# Designing a minibinder against Immunity protein 53

The target is Immunity protein 53 from Gammaproteobacteria.

Target sequence: MNDDLITQLQNWYKSKCNGLWEHEYGLDISTLDNPGWKVHINGEKGKEELNLTVNNNNDDWLNIITNDIEFKGYGSPQNLNTILNYAIKWLNKPRQKI

Starting minibinder: GLLLKALAAGVDFSSYSDVRNFINEYVNLANKVESLEDRLEMLKALRAFLKDKGKNSDRVDIQIEQAEQDLAKQQ

Folding the sequences together gives this model.
Amino acid sequence: MNDDLITQLQNWYKSKCNGLWEHEYGLDISTLDNPGWKVHINGEKGKEELNLTVNNNNDDWLNIITNDIEFKGYGSPQNLNTILNYAIKWLNKPRQKI
Amino acid sequence: GLLLKALAAGVDFSSYSDVRNFINEYVNLANKVESLEDRLEMLKALRAFLKDKGKNSDRVDIQIEQAEQDLAKQQ
């Protein structure tokens, strides 16, 4: 079965809710005045770092800024799907010990 | 300083398109600077300039955050 991006995020959020976690953590999607998107996820731990900068032009830019507990994605108006795909990749990829 | 003034000199600051193009051009030049400390200085100067003009700085704030993270990893 193929789940779309919204369903995957919904399932992730539901899986995290336990009566305590959701009081401090979650997912925020908002717009930027410049214009663009901001996607913020916190409340995870041990995720593989995913950092990316794309700066092609006013209509095609993207910044993914992560650490092991937090995802921040930003991008031009056309890039919401792209940001959400990176967010799901980050949520699904624990840091591998080498 | 001088680069910022030069790029701002033809900009119609009542035009969203002109301001957006100005910001993007400046950010592109800043991203070509190899020194992260110098890049941060350039980006912070743009942020201060935009604040003085009453213009949104989200794009620049994001670039500053990225550069600060990158600088911290060098240390």

All structures and effects described here come from computational prediction, and none has been measured in a laboratory.

## Helix 2 beside target N58

The first variant carries N24Q in the binder's helix 2, and predicted affinity rises. N24 rests against target N58. Glutamine, one methylene longer, keeps that contact, reaches target N57 and hydrogen-bonds to the backbone of target N58, so the extra reach probably suits this site. Binder R20 and R59 also gain hydrogen bonds to target N58. This variant becomes the reference, the best design so far, on which further edits are made.

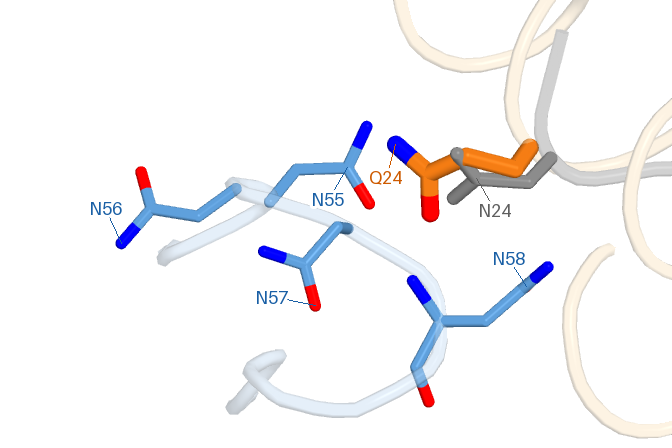
N24Q near target N55, N57 and N58, with the old side chain in gray, the new one in orange and target residues in blue. Each close-up shows one of several predicted models, with close polar atoms joined by dashes; some don't hold up in repeat predictions, and the text doesn't count them.

## The binding face of helix 4

With D58I/I62E/E65W, all in helix 4, the modelled interaction gets much weaker. In the reference, binder D58 hydrogen-bonds to the backbone of target D33, and binder I62 lies against target W61, N63 and Y74. Binder E65 forms a salt bridge with target K72 and a hydrogen bond with target Y74. The variant cannot be placed reliably, but adding charge beside aromatic rings and removing an ion pair are both plausible costs.

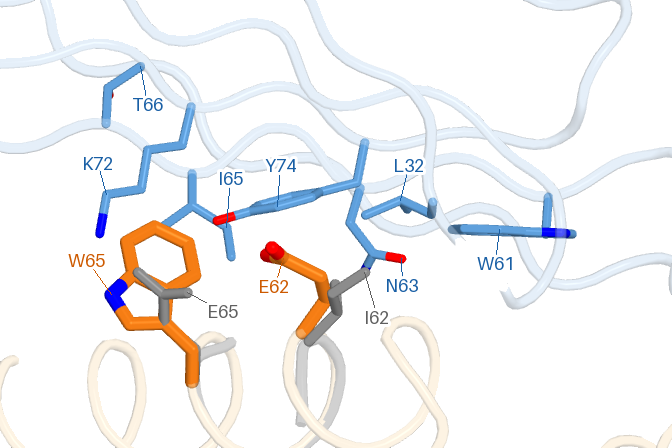
I62E and E65W laid onto the reference pose, near target W61, K72 and Y74.

Predicted affinity falls steeply for D58E/R59M/I62E. Binder R59 normally leans on target W61 and hydrogen-bonds to target N55 and N58, bonds that methionine cannot reproduce. Glutamate again replaces the nonpolar binder I62. No dependable binding mode emerges, and the edits' effects cannot be separated.

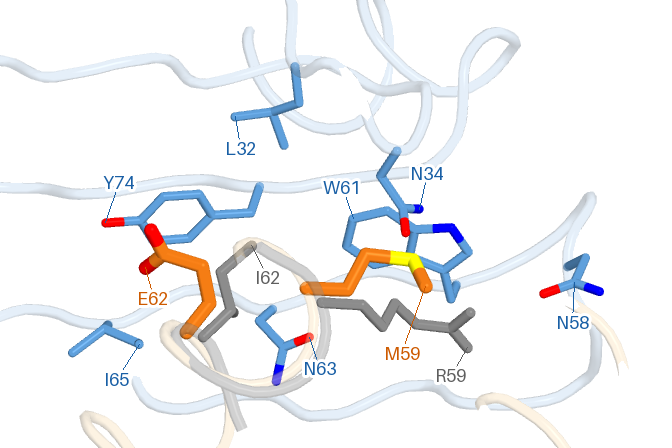
R59M and I62E overlaid on the reference pose, with target N58, W61 and Y74.

R59L/D70Y is predicted to destabilize the complex severely. Binder D70, farther along helix 4, has no persistent target contact in the reference, so suspicion falls on position 59, where leucine offers bulk without arginine's hydrogen-bond donors. The variant's placement is too uncertain to confirm this.

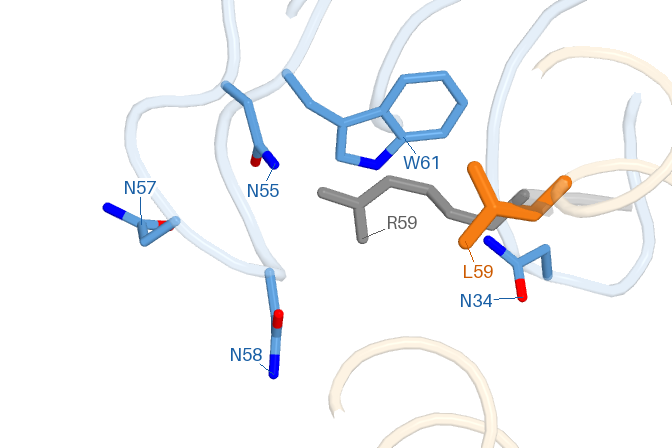
R59L among target N55, N58 and W61.

## Around target N55 and N63

N31Q/F49E/Q63E spans helices 2, 3 and 4, and predicted affinity increases. Binder N31 only grazes target N55, whereas the longer Q31 lies against it and forms a hydrogen bond. Binder E63 keeps glutamine's bond to target N63, and position 49 has no lasting target contact before or after.

Elsewhere, binder Q24 gains a bond to target N55 and binder D58 meets target L32, while binder R59 loses its bond to target N58. Fuller engagement of target N55 is a reasonable explanation, though no edit is tested alone. All three enter the reference.

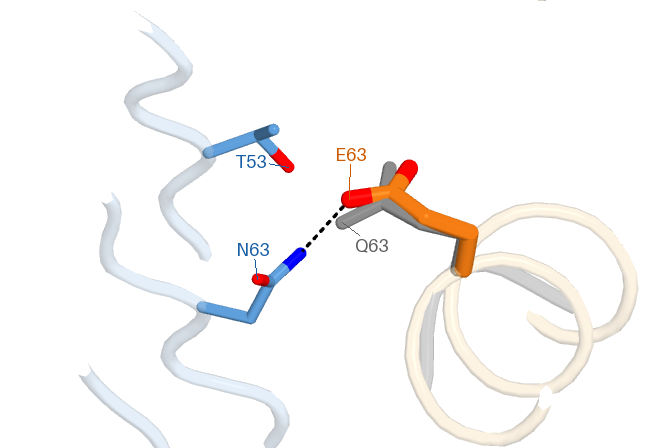
Q63E beside target T53 and N63.

R20Y/N28T/R59Y is expected to hurt greatly. In helix 2, R20 forms a salt bridge with target D59 and hydrogen-bonds to target N58, while binder N28 and R59 both bond to target N55. Tyrosine cannot supply the charge, and threonine may be too short for the bond, although the model offers no trustworthy arrangement to inspect.

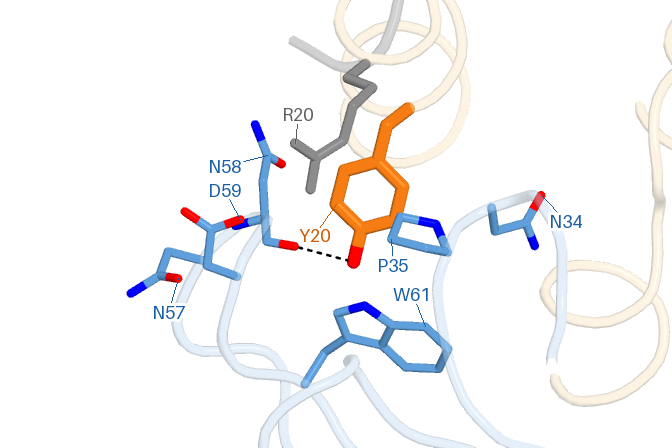
R20Y near target P35, N58 and D59.

For D58K/R59F, predicted affinity decreases sharply. Binder D58 sits against target L32 and N34 and bonds to the backbone of target D33. Lysine reverses its charge and cannot accept a hydrogen bond. Phenylalanine might still cover target W61, but its side chain cannot bond to target N55. These are inferences, since the variant's position is unresolved.

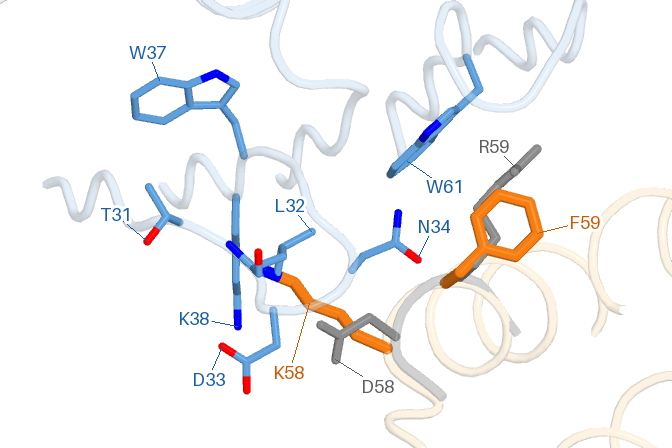
D58K and R59F laid onto the reference pose, with target L32, D33, N34 and W61.

The modelled interaction gets far weaker with Q24H/R59K/E63H. Binder H24 and K59 both still bond to target N55, and K59 still touches target W61. However, H24 loses target N58, and binder H63 only brushes target T53 and N63. Binder Q31 no longer rests on target N55, and binder Q66 loses its bond to target N63. Small losses across both helices may add up.

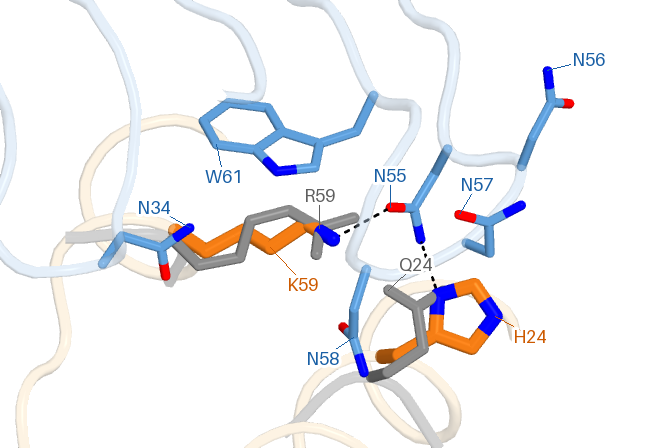
Q24H and R59K with target N55, N57, N58 and W61.

## The target's loops and neighbouring strands

N56R/D58F/E65D brings a large fall in predicted affinity. Binder N56, in the loop before helix 4, touches target D33, so arginine might seem a good electrostatic match. Yet phenylalanine removes the carboxylate that bonds to that residue's backbone, and the shorter binder D65 may struggle to reach target K72. With no reliable geometry, the cause stays open.

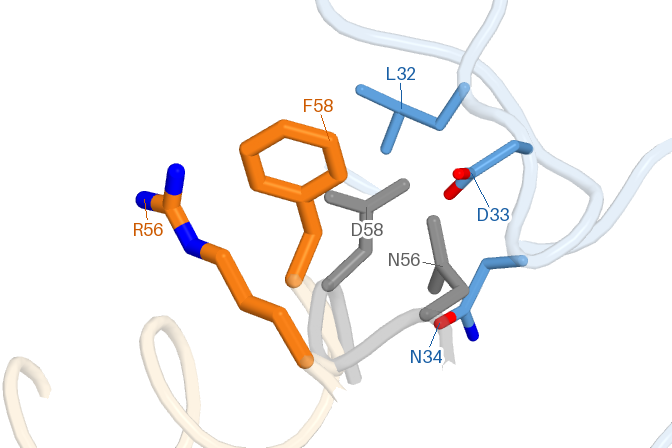
N56R and D58F beside target L32, D33 and N34.

With Q24Y alone, predicted affinity decreases. The ring spreads across target N55 through N58 and bonds to the backbone of target N56. It gives up glutamine's bonds to target N55 and the target N58 backbone, and binder N28 also loses its bond to target N55. Broader coverage apparently does not repay the disturbed amide network.

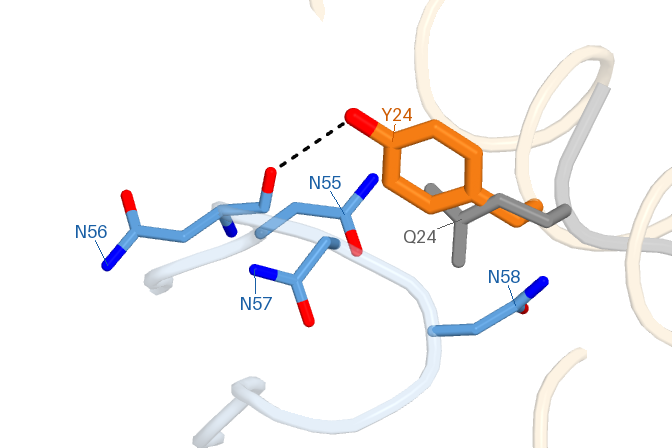
Q24Y alongside target N55, N56, N57 and N58.

D58E/E65K is predicted to destabilize the complex markedly. Binder position 58 stays acidic but grows longer, while position 65 turns positive where it formerly paired with target K72. Repulsion between the lysines is a likely contributor, though the binder has no well-defined placement and the longer acid may also matter.

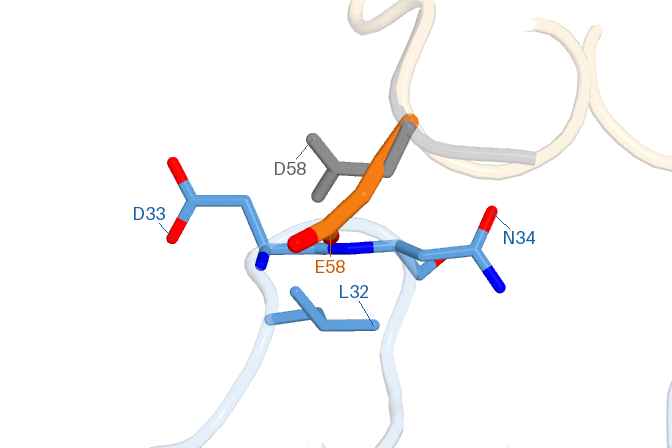
D58E overlaid on the reference pose, near target L32, D33 and N34.

Under D58N/R59A/E63M, the modelled interaction becomes much weaker. Alanine removes most of the side chain that spans target N34, N55 and W61. Asparagine neutralizes binder position 58, and methionine cannot reproduce glutamate's bond to target N63. Any of these could underlie the failure to find a convincing binding mode.

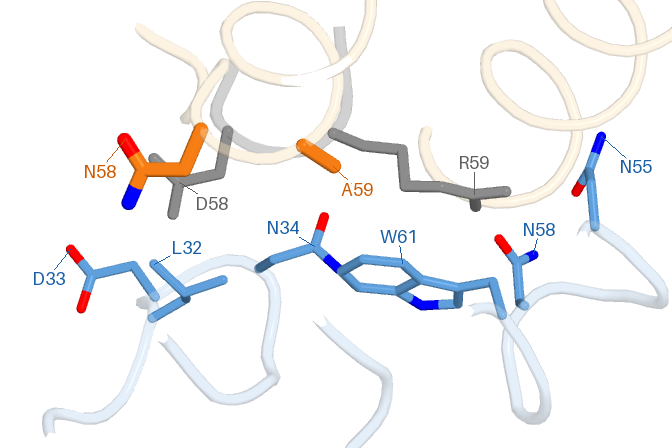
D58N and R59A laid onto the reference pose, with target D33, N34, N55 and W61.

## Helix 4 across the target's strands

Predicted affinity falls a long way with D58H/I62V/Q66Y. In the reference, binder Q66 hydrogen-bonds to target T53 and N63 and rests on target I65. Tyrosine may be too bulky there, valine offers less surface to target W61 and Y74, and histidine removes the acid at binder position 58. The predicted structure is too uncertain to distinguish these possibilities.

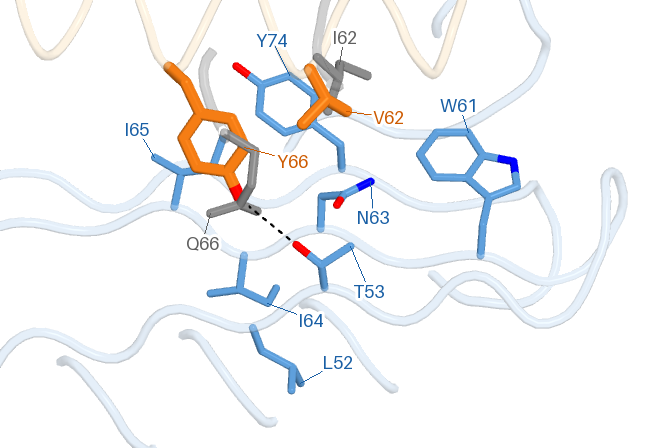
I62V and Q66Y near target T53, W61, N63, I65 and Y74.

Q31K/R59F/E63Y is expected to hurt substantially. Binder Q31 and R59 bond to target N55, and binder E63 to target N63. Replacing flexible polar side chains with rings at positions 59 and 63 probably fits these partners poorly, but no credible docked structure is available to show it.

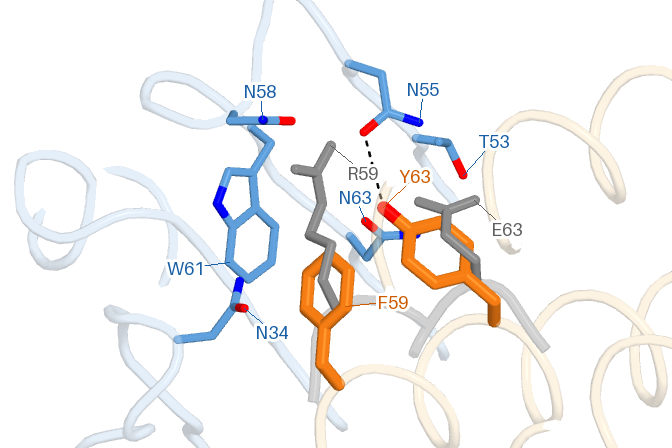
R59F and E63Y with target N55, W61 and N63.

The single edit E63D makes the modelled interaction weaker. Aspartate retains both the charge and the hydrogen bond to target N63, so the contacts do not explain the loss. The reference keeps the longer glutamate.

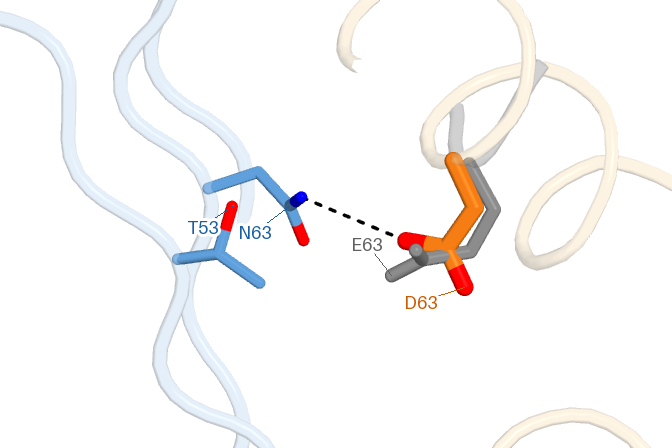
E63D beside target T53 and N63.

V33A/Q69H is predicted to stabilize the complex. In helix 4, H69 preserves glutamine's bond to the backbone of target T66 and adds contact with target N51 and I65, plausibly because its ring combines polarity with a broad face. Binder position 33, in a loop, makes no consistent target contact in either form.

Farther away, binder Y16 gains a bond to the backbone of target D33, and binder R20 bonds to the backbone of target N34 and meets target P35. Binder E63 loses its bond to target N63, suggesting that this bond is dispensable. Neither edit can be credited alone, and both join the reference.

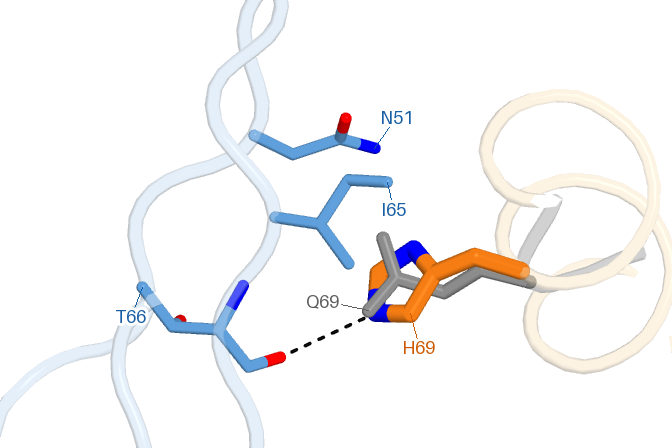
Q69H near target N51, I65 and T66.

Q66L decreases predicted affinity sharply. The reference glutamine hydrogen-bonds to target N51, T53 and N63. Leucine still touches target T53 and I65 but makes none of those bonds. Binder D70 also loses its bond to target N51, and binder Y16 its bond to the backbone of target N34. Because this edit stands alone, it strongly suggests that the site needs polar groups as well as shape.

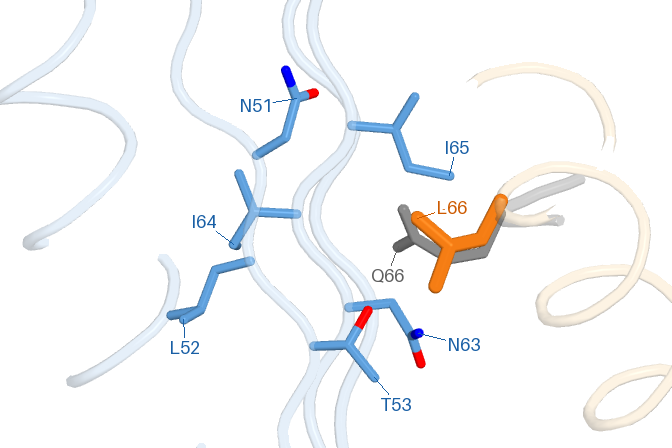
Q66L among target N51, T53, N63 and I65.

## Helix 2 between the target's loops

With R20Q/Q24S/E63Y, predicted affinity falls steeply. Binder R20 spans target N34, P35, N58 and D59, and glutamine cannot keep its salt bridge. Serine probably lacks the reach of binder Q24 toward target N55, while tyrosine adds bulk where binder E63 only skims target N63. The variant has no settled placement, so these explanations remain tentative.

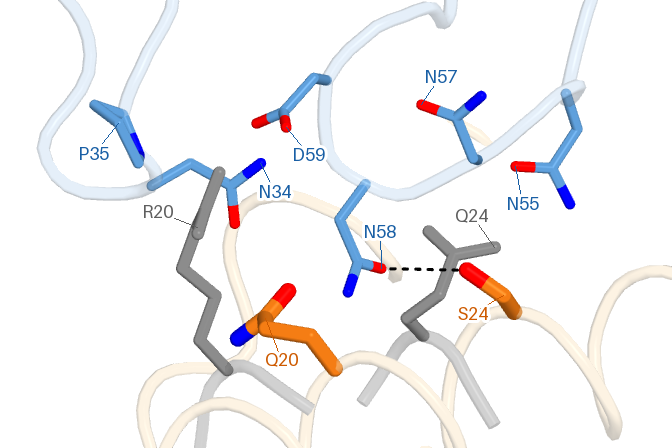
R20Q and Q24S with target N34, P35, N55, N58 and D59.

## The whole interface

The best design carries N24Q/N31Q/V33A/F49E/Q63E/Q69H. Its interface is modelled with confidence, and its predicted affinity is far above that of the starting design.

Final sequence: GLLLKALAAGVDFSSYSDVRNFIQEYVNLAQKAESLEDRLEMLKALRAELKDKGKNSDRVDIEIEQAEHDLAKQQ

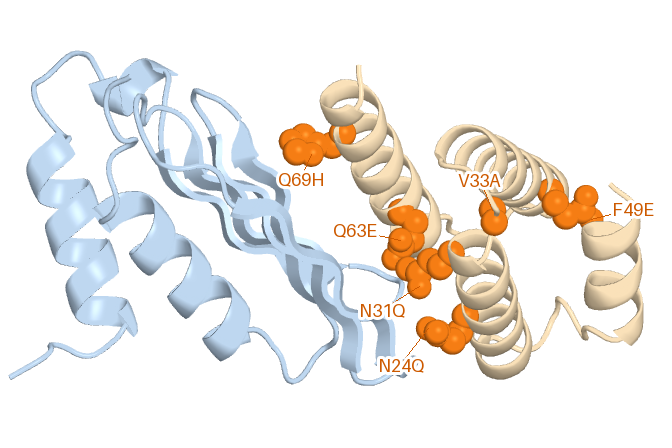
The final complex, with the target in pale blue, the binder in pale orange and side chains that differ from the start as orange spheres.

The predictions favor a largely polar binder face matched to this asparagine-rich surface. On helix 2, that means amides at positions 24, 28 and 31 around target N55, with glutamine preferred to asparagine or tyrosine at 24. Binder R20 pairs with target D59, binder N21 bonds to target N58, and binder Y16 reaches the backbone of target D33 and N34.

On helix 4, the favored pattern is aspartate at 58 beside the target D33 backbone, arginine at 59 between target N55 and W61, and nonpolar isoleucine at 62 against target W61 and Y74. Glutamate at 65 pairs with target K72, glutamine at 66 links target N51, T53 and N63, and histidine at 69 covers target N51 and I65. Single edits directly support binder Q24 and Q66, and glutamate over aspartate at 63. The other preferences rest on combined edits or modelled contacts.

The predictions argue against trading hydrogen-bonding side chains for hydrophobic or aromatic bulk, placing charge at binder position 62, or disrupting the salt bridges. Every variant that alters binder D58 or R59 fares far worse, always alongside other edits, so retaining both is the cautious choice.